Scientist: The target is CysO-cysteine peptidase from Actinomycetota, with the sequence: MLVIRADLVEAMVAHARADHPDEACGVIAGPEGSDRPERFIAMINAERSPTFYRFDSGEQLKVWRAMDDADETPVVIYHSHTATEAYPSRTDVSYASEPYAHYVLISTRDPEQHELRSYRIVDGEVTEEPVRIVDAYENA

The starting minibinder is: QKKHKVILNVELFKKPSLLILEVTDPKIKVLLIDEDGYLLIQNPGFTIKERVKKKKQTFTYTLTESEYEALKEIVETFKETLKKNGIKITLTKQ

Colleague: Every structure and binding effect we discuss is computed, not measured.

Scientist: In the binder, lysine in place of Glu22 and glutamine in place of Phe46: keep or toss, binding-wise?

Colleague: Toss; predicted binding worsens. Glu22 forms a salt bridge with target Arg54 and a hydrogen bond with target Ser57, while Phe46 pairs its backbone with that of target Ser97. The mutant cannot be placed reliably. Lysine may repel the arginine, but either substitution could be responsible.

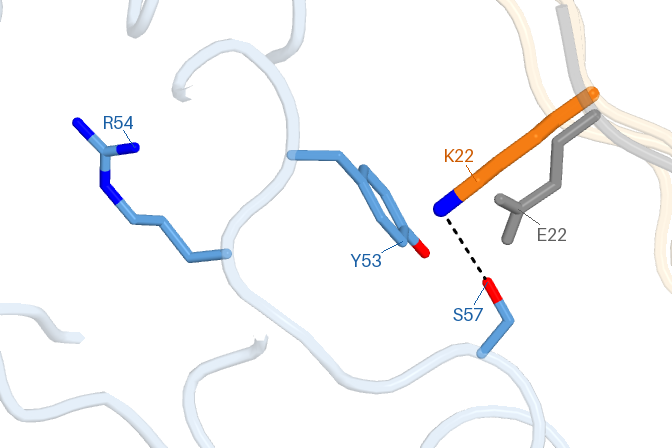
Lysine in place of binder Glu22, with the old side chain gray, the new one orange, and target Tyr53, Arg54 and Ser57 blue. These views use one predicted model apiece and draw its polar contacts as dashes; the text follows the consensus of the predictions, so the two can differ.

Scientist: Does lysine in place of binder Val30 favour binding or disfavour it?

Colleague: The prediction favours it strongly. Valine, on the third strand, has no stable partner, whereas lysine hydrogen-bonds to the target's Ser57, Gln60 and Phe55 backbone. Its length and terminal amine probably reach a polar patch that valine cannot use. This mutant becomes the parent, the design we build on and compare against.

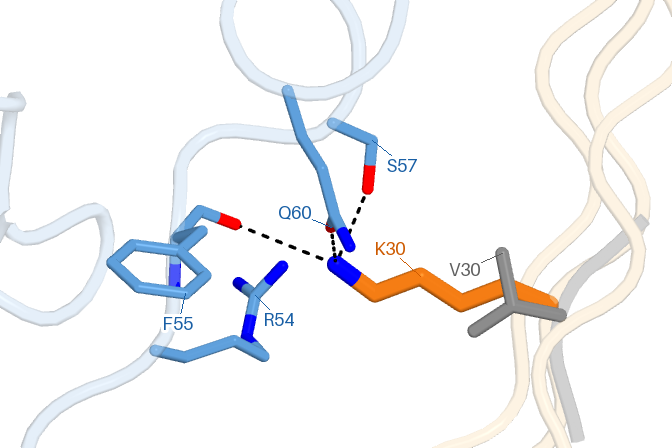
Lysine in place of binder Val30, with target Arg54, Phe55, Ser57 and Gln60.

Scientist: Is it true that histidine in place of binder Tyr38 would leave binding unaffected?

Colleague: No, predicted binding drops sharply. From the fourth strand, tyrosine lies against target Leu61, Trp64, Arg65 and Asp68, hydrogen-bonding to the last. Histidine retains only the arginine, and binder Asp36 loses its hold on that residue. The smaller, more polar ring seems to cover this target helix poorly.

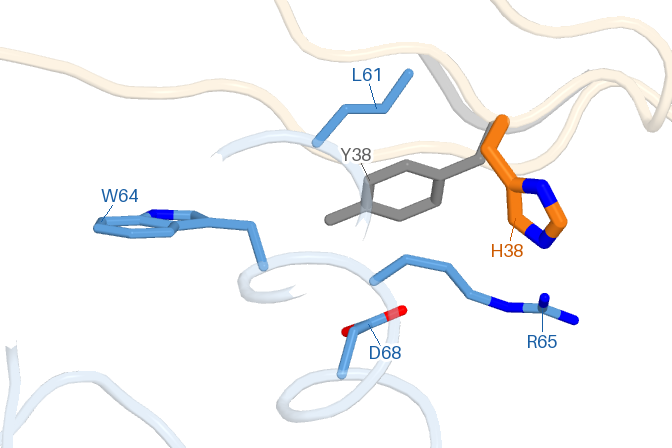
Histidine in place of binder Tyr38, with target Leu61, Trp64, Arg65 and Asp68.

Scientist: Leucine in place of binder Lys49: keep or toss?

Colleague: Either. Modelled binding is about the same, so the parent stays. This fifth-strand position gives up its salt bridge to target Asp68 but still touches it, and now meets target Trp64 too. The added hydrophobic contact may offset the lost charge pair.

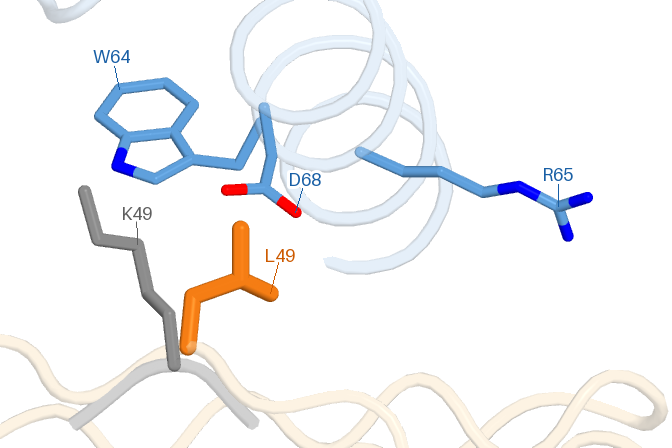
Leucine in place of binder Lys49, with target Trp64, Arg65 and Asp68.

Scientist: Does tyrosine in place of binder Asp34 favour binding or disfavour it?

Colleague: It disfavours predicted binding, by a lot. The third-strand aspartate makes a salt bridge with target Arg65, and tyrosine finds no lasting contact. Binder Lys30 also loses its bonds to target Ser57 and Gln60, suggesting that the bulky, neutral ring shifts how the whole binder sits.

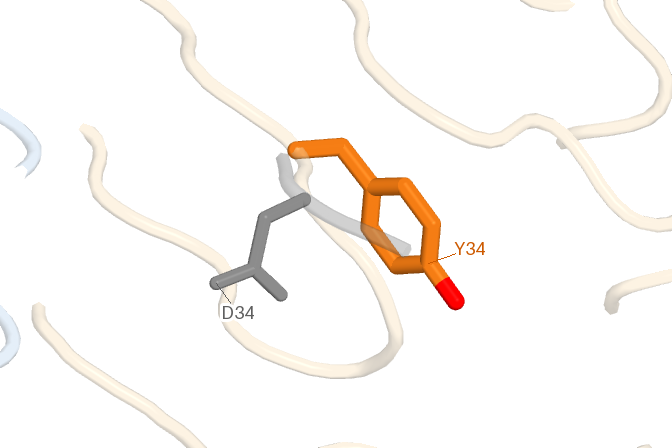
Tyrosine in place of binder Asp34, with the old binder laid onto the new pose and no target residue near enough to draw.

Scientist: Would phenylalanine in place of binder Leu32 leave binding unaffected?

Colleague: No, binding is expected to drop. Both side chains rest on target Ser57 and Leu61 from the third strand. However, hydrogen bonds from binder Lys30 to target Ser57 and from binder Tyr38 to target Asp68 disappear. Despite gains elsewhere, the larger ring may unsettle its neighbours.

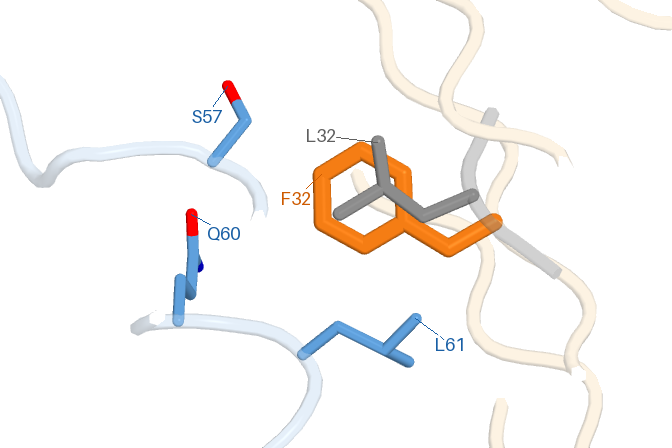
Phenylalanine in place of binder Leu32, with target Ser57, Gln60 and Leu61.

Scientist: In the binder, glutamine in place of Asp34 and tyrosine in place of Thr47: keep or toss?

Colleague: Toss; computed binding worsens greatly. Glutamine hydrogen-bonds to target Arg65 but cannot form the salt bridge. Thr47, on the fifth strand, bonds to target Ser97 and Glu98; tyrosine keeps the glutamate and leans on target Trp64, but loses the serine bonds, including the backbone pairing. Either loss could matter.

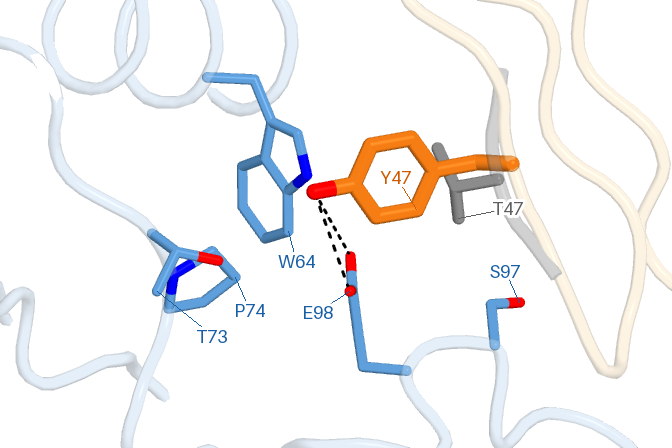
Tyrosine in place of binder Thr47, with target Trp64, Thr73, Pro74, Ser97 and Glu98.

Scientist: Do lysine in place of binder Thr24 and phenylalanine in place of binder Tyr38 favour binding or disfavour it?

Colleague: They favour predicted binding, and both enter the parent. Phenylalanine covers the same helix residues as tyrosine, so the hydroxyl's bond to target Asp68 appears dispensable. Loop residue 24 still touches target Arg54, now with a like charge, and loses its backbone bond to target Tyr95. Binder Arg51 gains a salt bridge to target Asp68, which may help, but neither substitution can be credited alone.

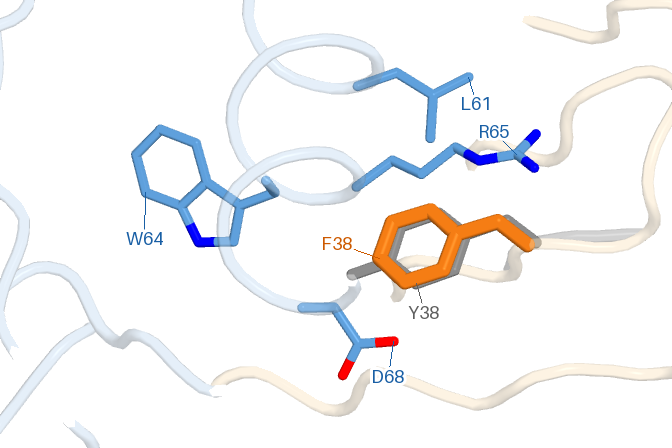
Phenylalanine in place of binder Tyr38, with target Leu61, Trp64, Arg65 and Asp68.

Scientist: Is it true that tryptophan in place of binder Asp34, with glutamate in place of binder Asp36, would leave binding unaffected?

Colleague: No, modelled binding drops. Both aspartates form salt bridges with target Arg65. Tryptophan makes no consistent contact, and glutamate, in the loop, only grazes the arginine despite keeping its charge. Losing those pairings is the likely cost.

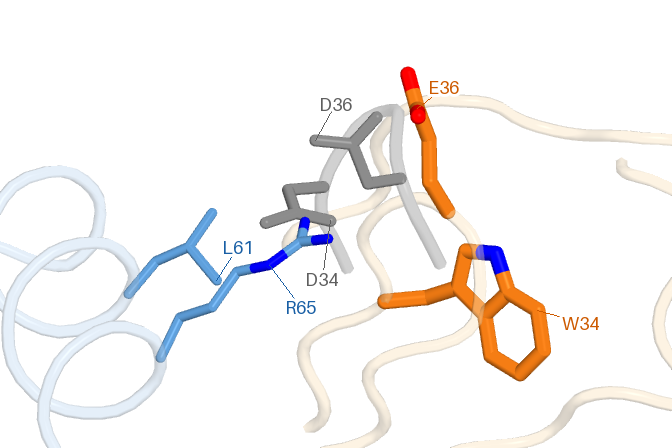
Tryptophan in place of binder Asp34 and glutamate in place of binder Asp36, with target Leu61 and Arg65.

Scientist: Threonine in place of binder Asp25: keep or toss?

Colleague: Either. Predicted binding hardly moves, and the parent keeps aspartate. Neither residue engages the target steadily from this loop, which probably explains the indifference.

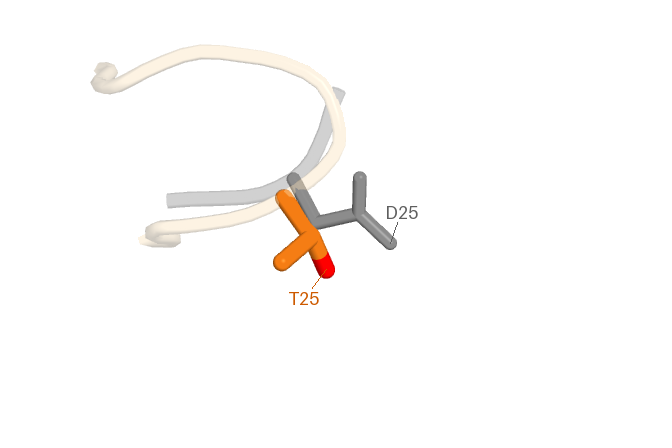
Threonine in place of binder Asp25, with no target residue near enough to draw.

Scientist: Do valine in place of binder Ile28 and leucine in place of binder Ile33 favour binding or disfavour it?

Colleague: Neither, the prediction suggests, so they are not carried forward. In the loop, the shorter valine lets go of target Arg54 but stays against target Tyr95. On the third strand, either residue at 33 only brushes target Leu61. These conservative changes seem to preserve enough packing.

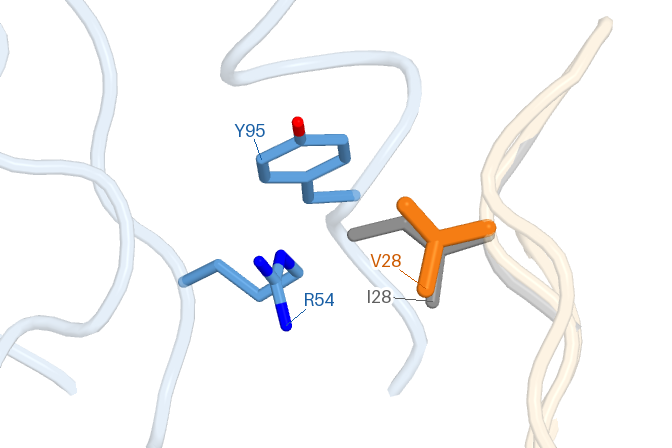
Valine in place of binder Ile28, with target Arg54 and Tyr95.

Scientist: Would tyrosine in place of binder Ile28 leave binding unaffected?

Colleague: Yes, computed binding is essentially unaffected, and isoleucine stays. Both lie against target Arg54 and Tyr95. This loop position apparently has room for a ring without profiting from it.

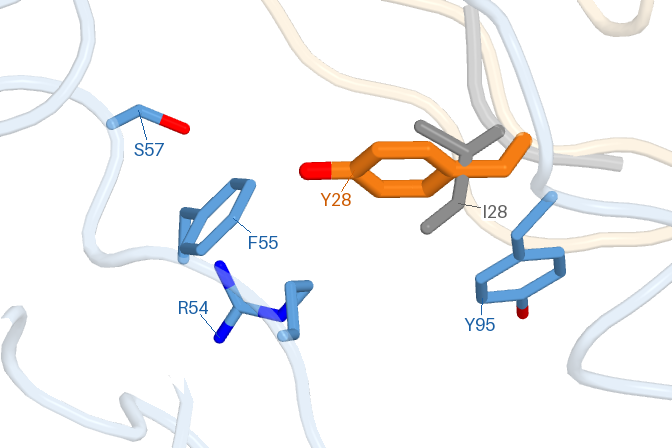
Tyrosine in place of binder Ile28, with target Arg54, Phe55, Ser57 and Tyr95.

Scientist: Glycine in place of binder Asn43: keep or toss?

Colleague: Keep; predicted binding improves, making this the parent. Asparagine, at the end of the fourth strand, scarcely reaches target Ser97, while glycine hydrogen-bonds to it through its backbone. The backbones of binder Asp25, Ile28 and Phe46 also gain bonds to target Tyr95, Ser94 and Ser97, respectively. Glycine's small size and flexibility may let the chains settle closer.

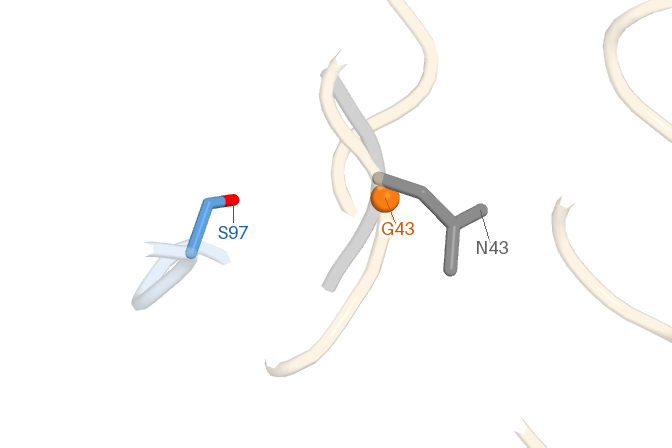
Glycine in place of binder Asn43, with target Ser97.

Scientist: Does tyrosine in place of binder Asp36 favour binding or disfavour it?

Colleague: Neither, as modelled, so the parent is unchanged. Tyrosine loses the salt bridge to target Arg65 but still rests against it. With binder Asp34 there to pair with the arginine, a charge at this loop position seems optional.

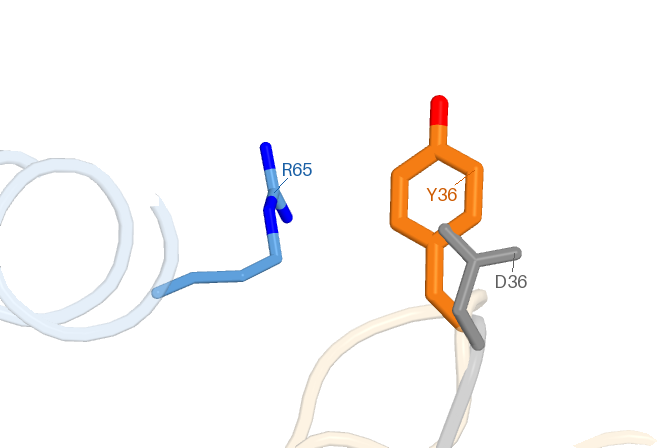
Tyrosine in place of binder Asp36, with target Arg65.

Scientist: Is it true that aspartate in place of binder Lys30, with tyrosine in place of binder Gly43, would leave binding unaffected?

Colleague: No, binding is predicted to drop. The short aspartate loses lysine's hydrogen bonds to target Ser57 and Gln60. Tyrosine loses glycine's backbone bond and merely skims target Ala96 and Ser97. Both losses plausibly contribute, though their shares are unknown.

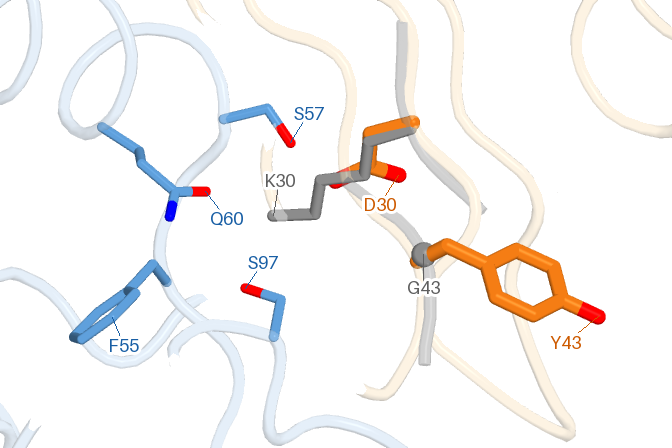
Aspartate in place of binder Lys30 and tyrosine in place of binder Gly43, with target Phe55, Ser57, Gln60 and Ser97.

Scientist: Isoleucine in place of binder Lys27: keep or toss?

Colleague: Either. Expected binding is much the same, and lysine remains. Both loop residues make only glancing contact with target Ser94 and Tyr95. Target Ser97 trades its bond with binder Gly43 for bonds with binder Gln42 and Thr47, perhaps an even exchange.

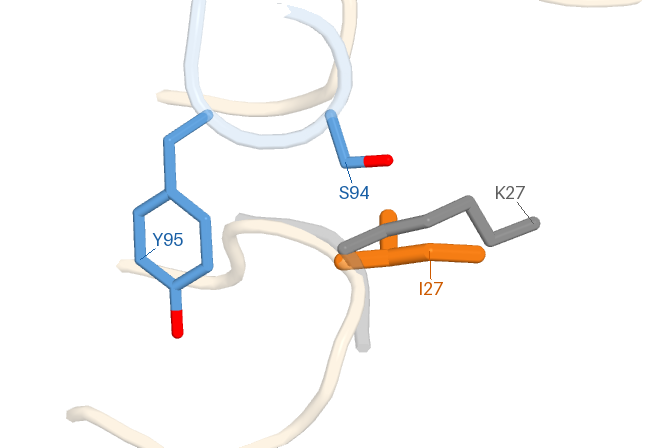
Isoleucine in place of binder Lys27, with target Ser94 and Tyr95.

Scientist: Does alanine in place of binder Lys27 favour binding or disfavour it?

Colleague: Neither, according to the prediction, so the parent stands. Alanine sits at the fringe of target Ser94 and Tyr95, as lysine does. Neither length nor charge appears important here.

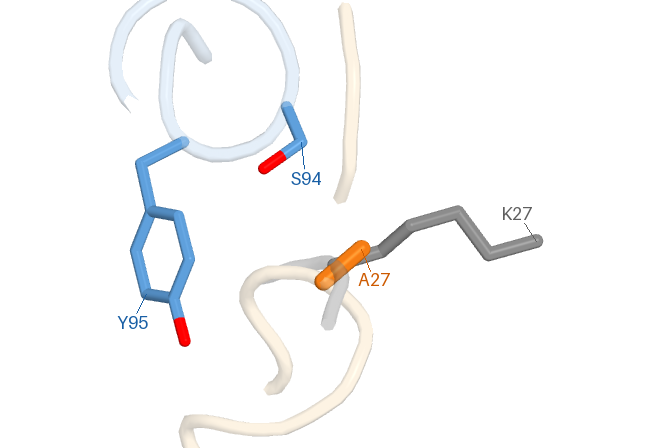
Alanine in place of binder Lys27, with target Ser94 and Tyr95.

Scientist: Would tryptophan in place of binder Lys30 leave binding unaffected?

Colleague: No, computed binding falls steeply. Tryptophan lies against target Tyr95 and gives up the hydrogen bonds to target Ser57 and Gln60. The backbone bonds from binder Asp25 and Ile28 vanish too. The rigid ring probably cannot serve this polar patch and disturbs the nearby loop.

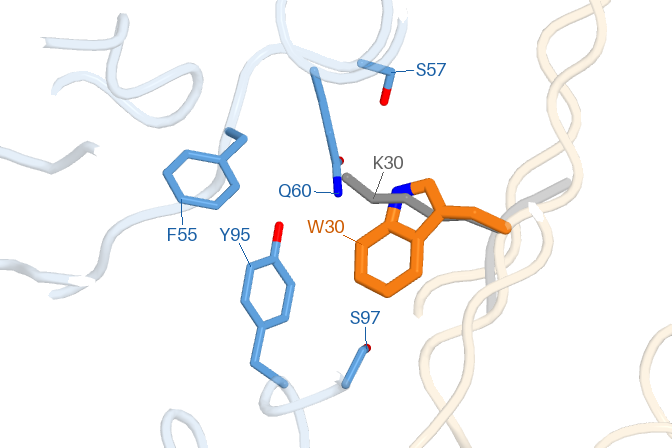
Tryptophan in place of binder Lys30, with target Phe55, Ser57, Gln60, Tyr95 and Ser97.

Scientist: Glutamine in place of binder Glu22: keep or toss?

Colleague: Toss; predicted binding worsens. Both residues hydrogen-bond to target Ser57 from the second strand, so the contacts don't explain it. Glutamate may attract target Arg54 at a distance, even though this parent has no salt bridge there.

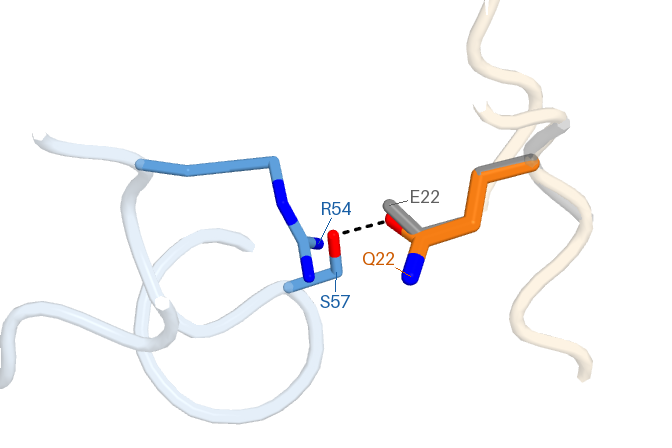
Glutamine in place of binder Glu22, with target Arg54 and Ser57.

Scientist: Which design comes out best overall?

Colleague: The binder with lysine in place of both Thr24 and Val30, phenylalanine in place of Tyr38 and glycine in place of Asn43. It is predicted to bind far better than the start, with a confidently modelled interface. Its sequence is: QKKHKVILNVELFKKPSLLILEVKDPKIKKLLIDEDGFLLIQGPGFTIKERVKKKKQTFTYTLTESEYEALKEIVETFKETLKKNGIKITLTKQ

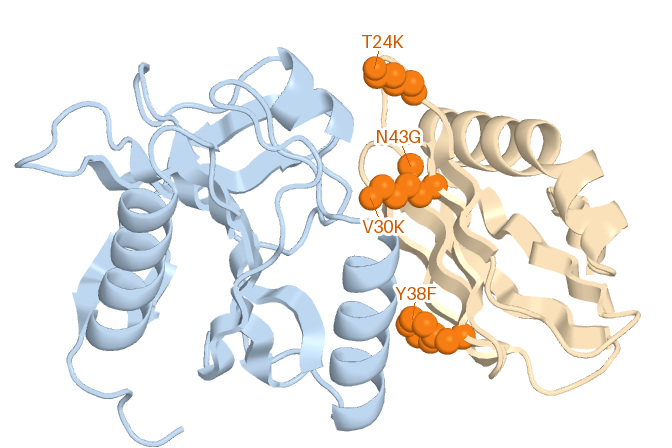
The whole final complex, with the target pale blue, the binder pale orange, and side chains that differ from the start as orange spheres.

Scientist: So what does this target want from a binder?

Colleague: The predictions favour a sheet that matches the target's helix patch by patch. On the binder, that means a long hydrogen-bond donor, Lys30, for target Ser57 and Gln60, and a phenyl ring at 38 across target Leu61, Trp64, Arg65 and Asp68, with binder Leu32 and Leu40 packing alongside. They favour acids at binder positions 22, near target Arg54 and Ser57, and 34, facing target Arg65. Binder Lys49 and Arg51 meet the helix's acidic end, though the lysine is replaceable.

Along the target's Ser94 to Glu98, they favour backbone hydrogen bonds, with glycine at binder position 43 and threonine at 47. Binder positions 25, 27, 28, 33 and 36 tolerate at least some change. What they argue against is a short or bulky aromatic residue at 30, phenylalanine at 32, histidine at 38, and removing the negative charge at 22 or 34.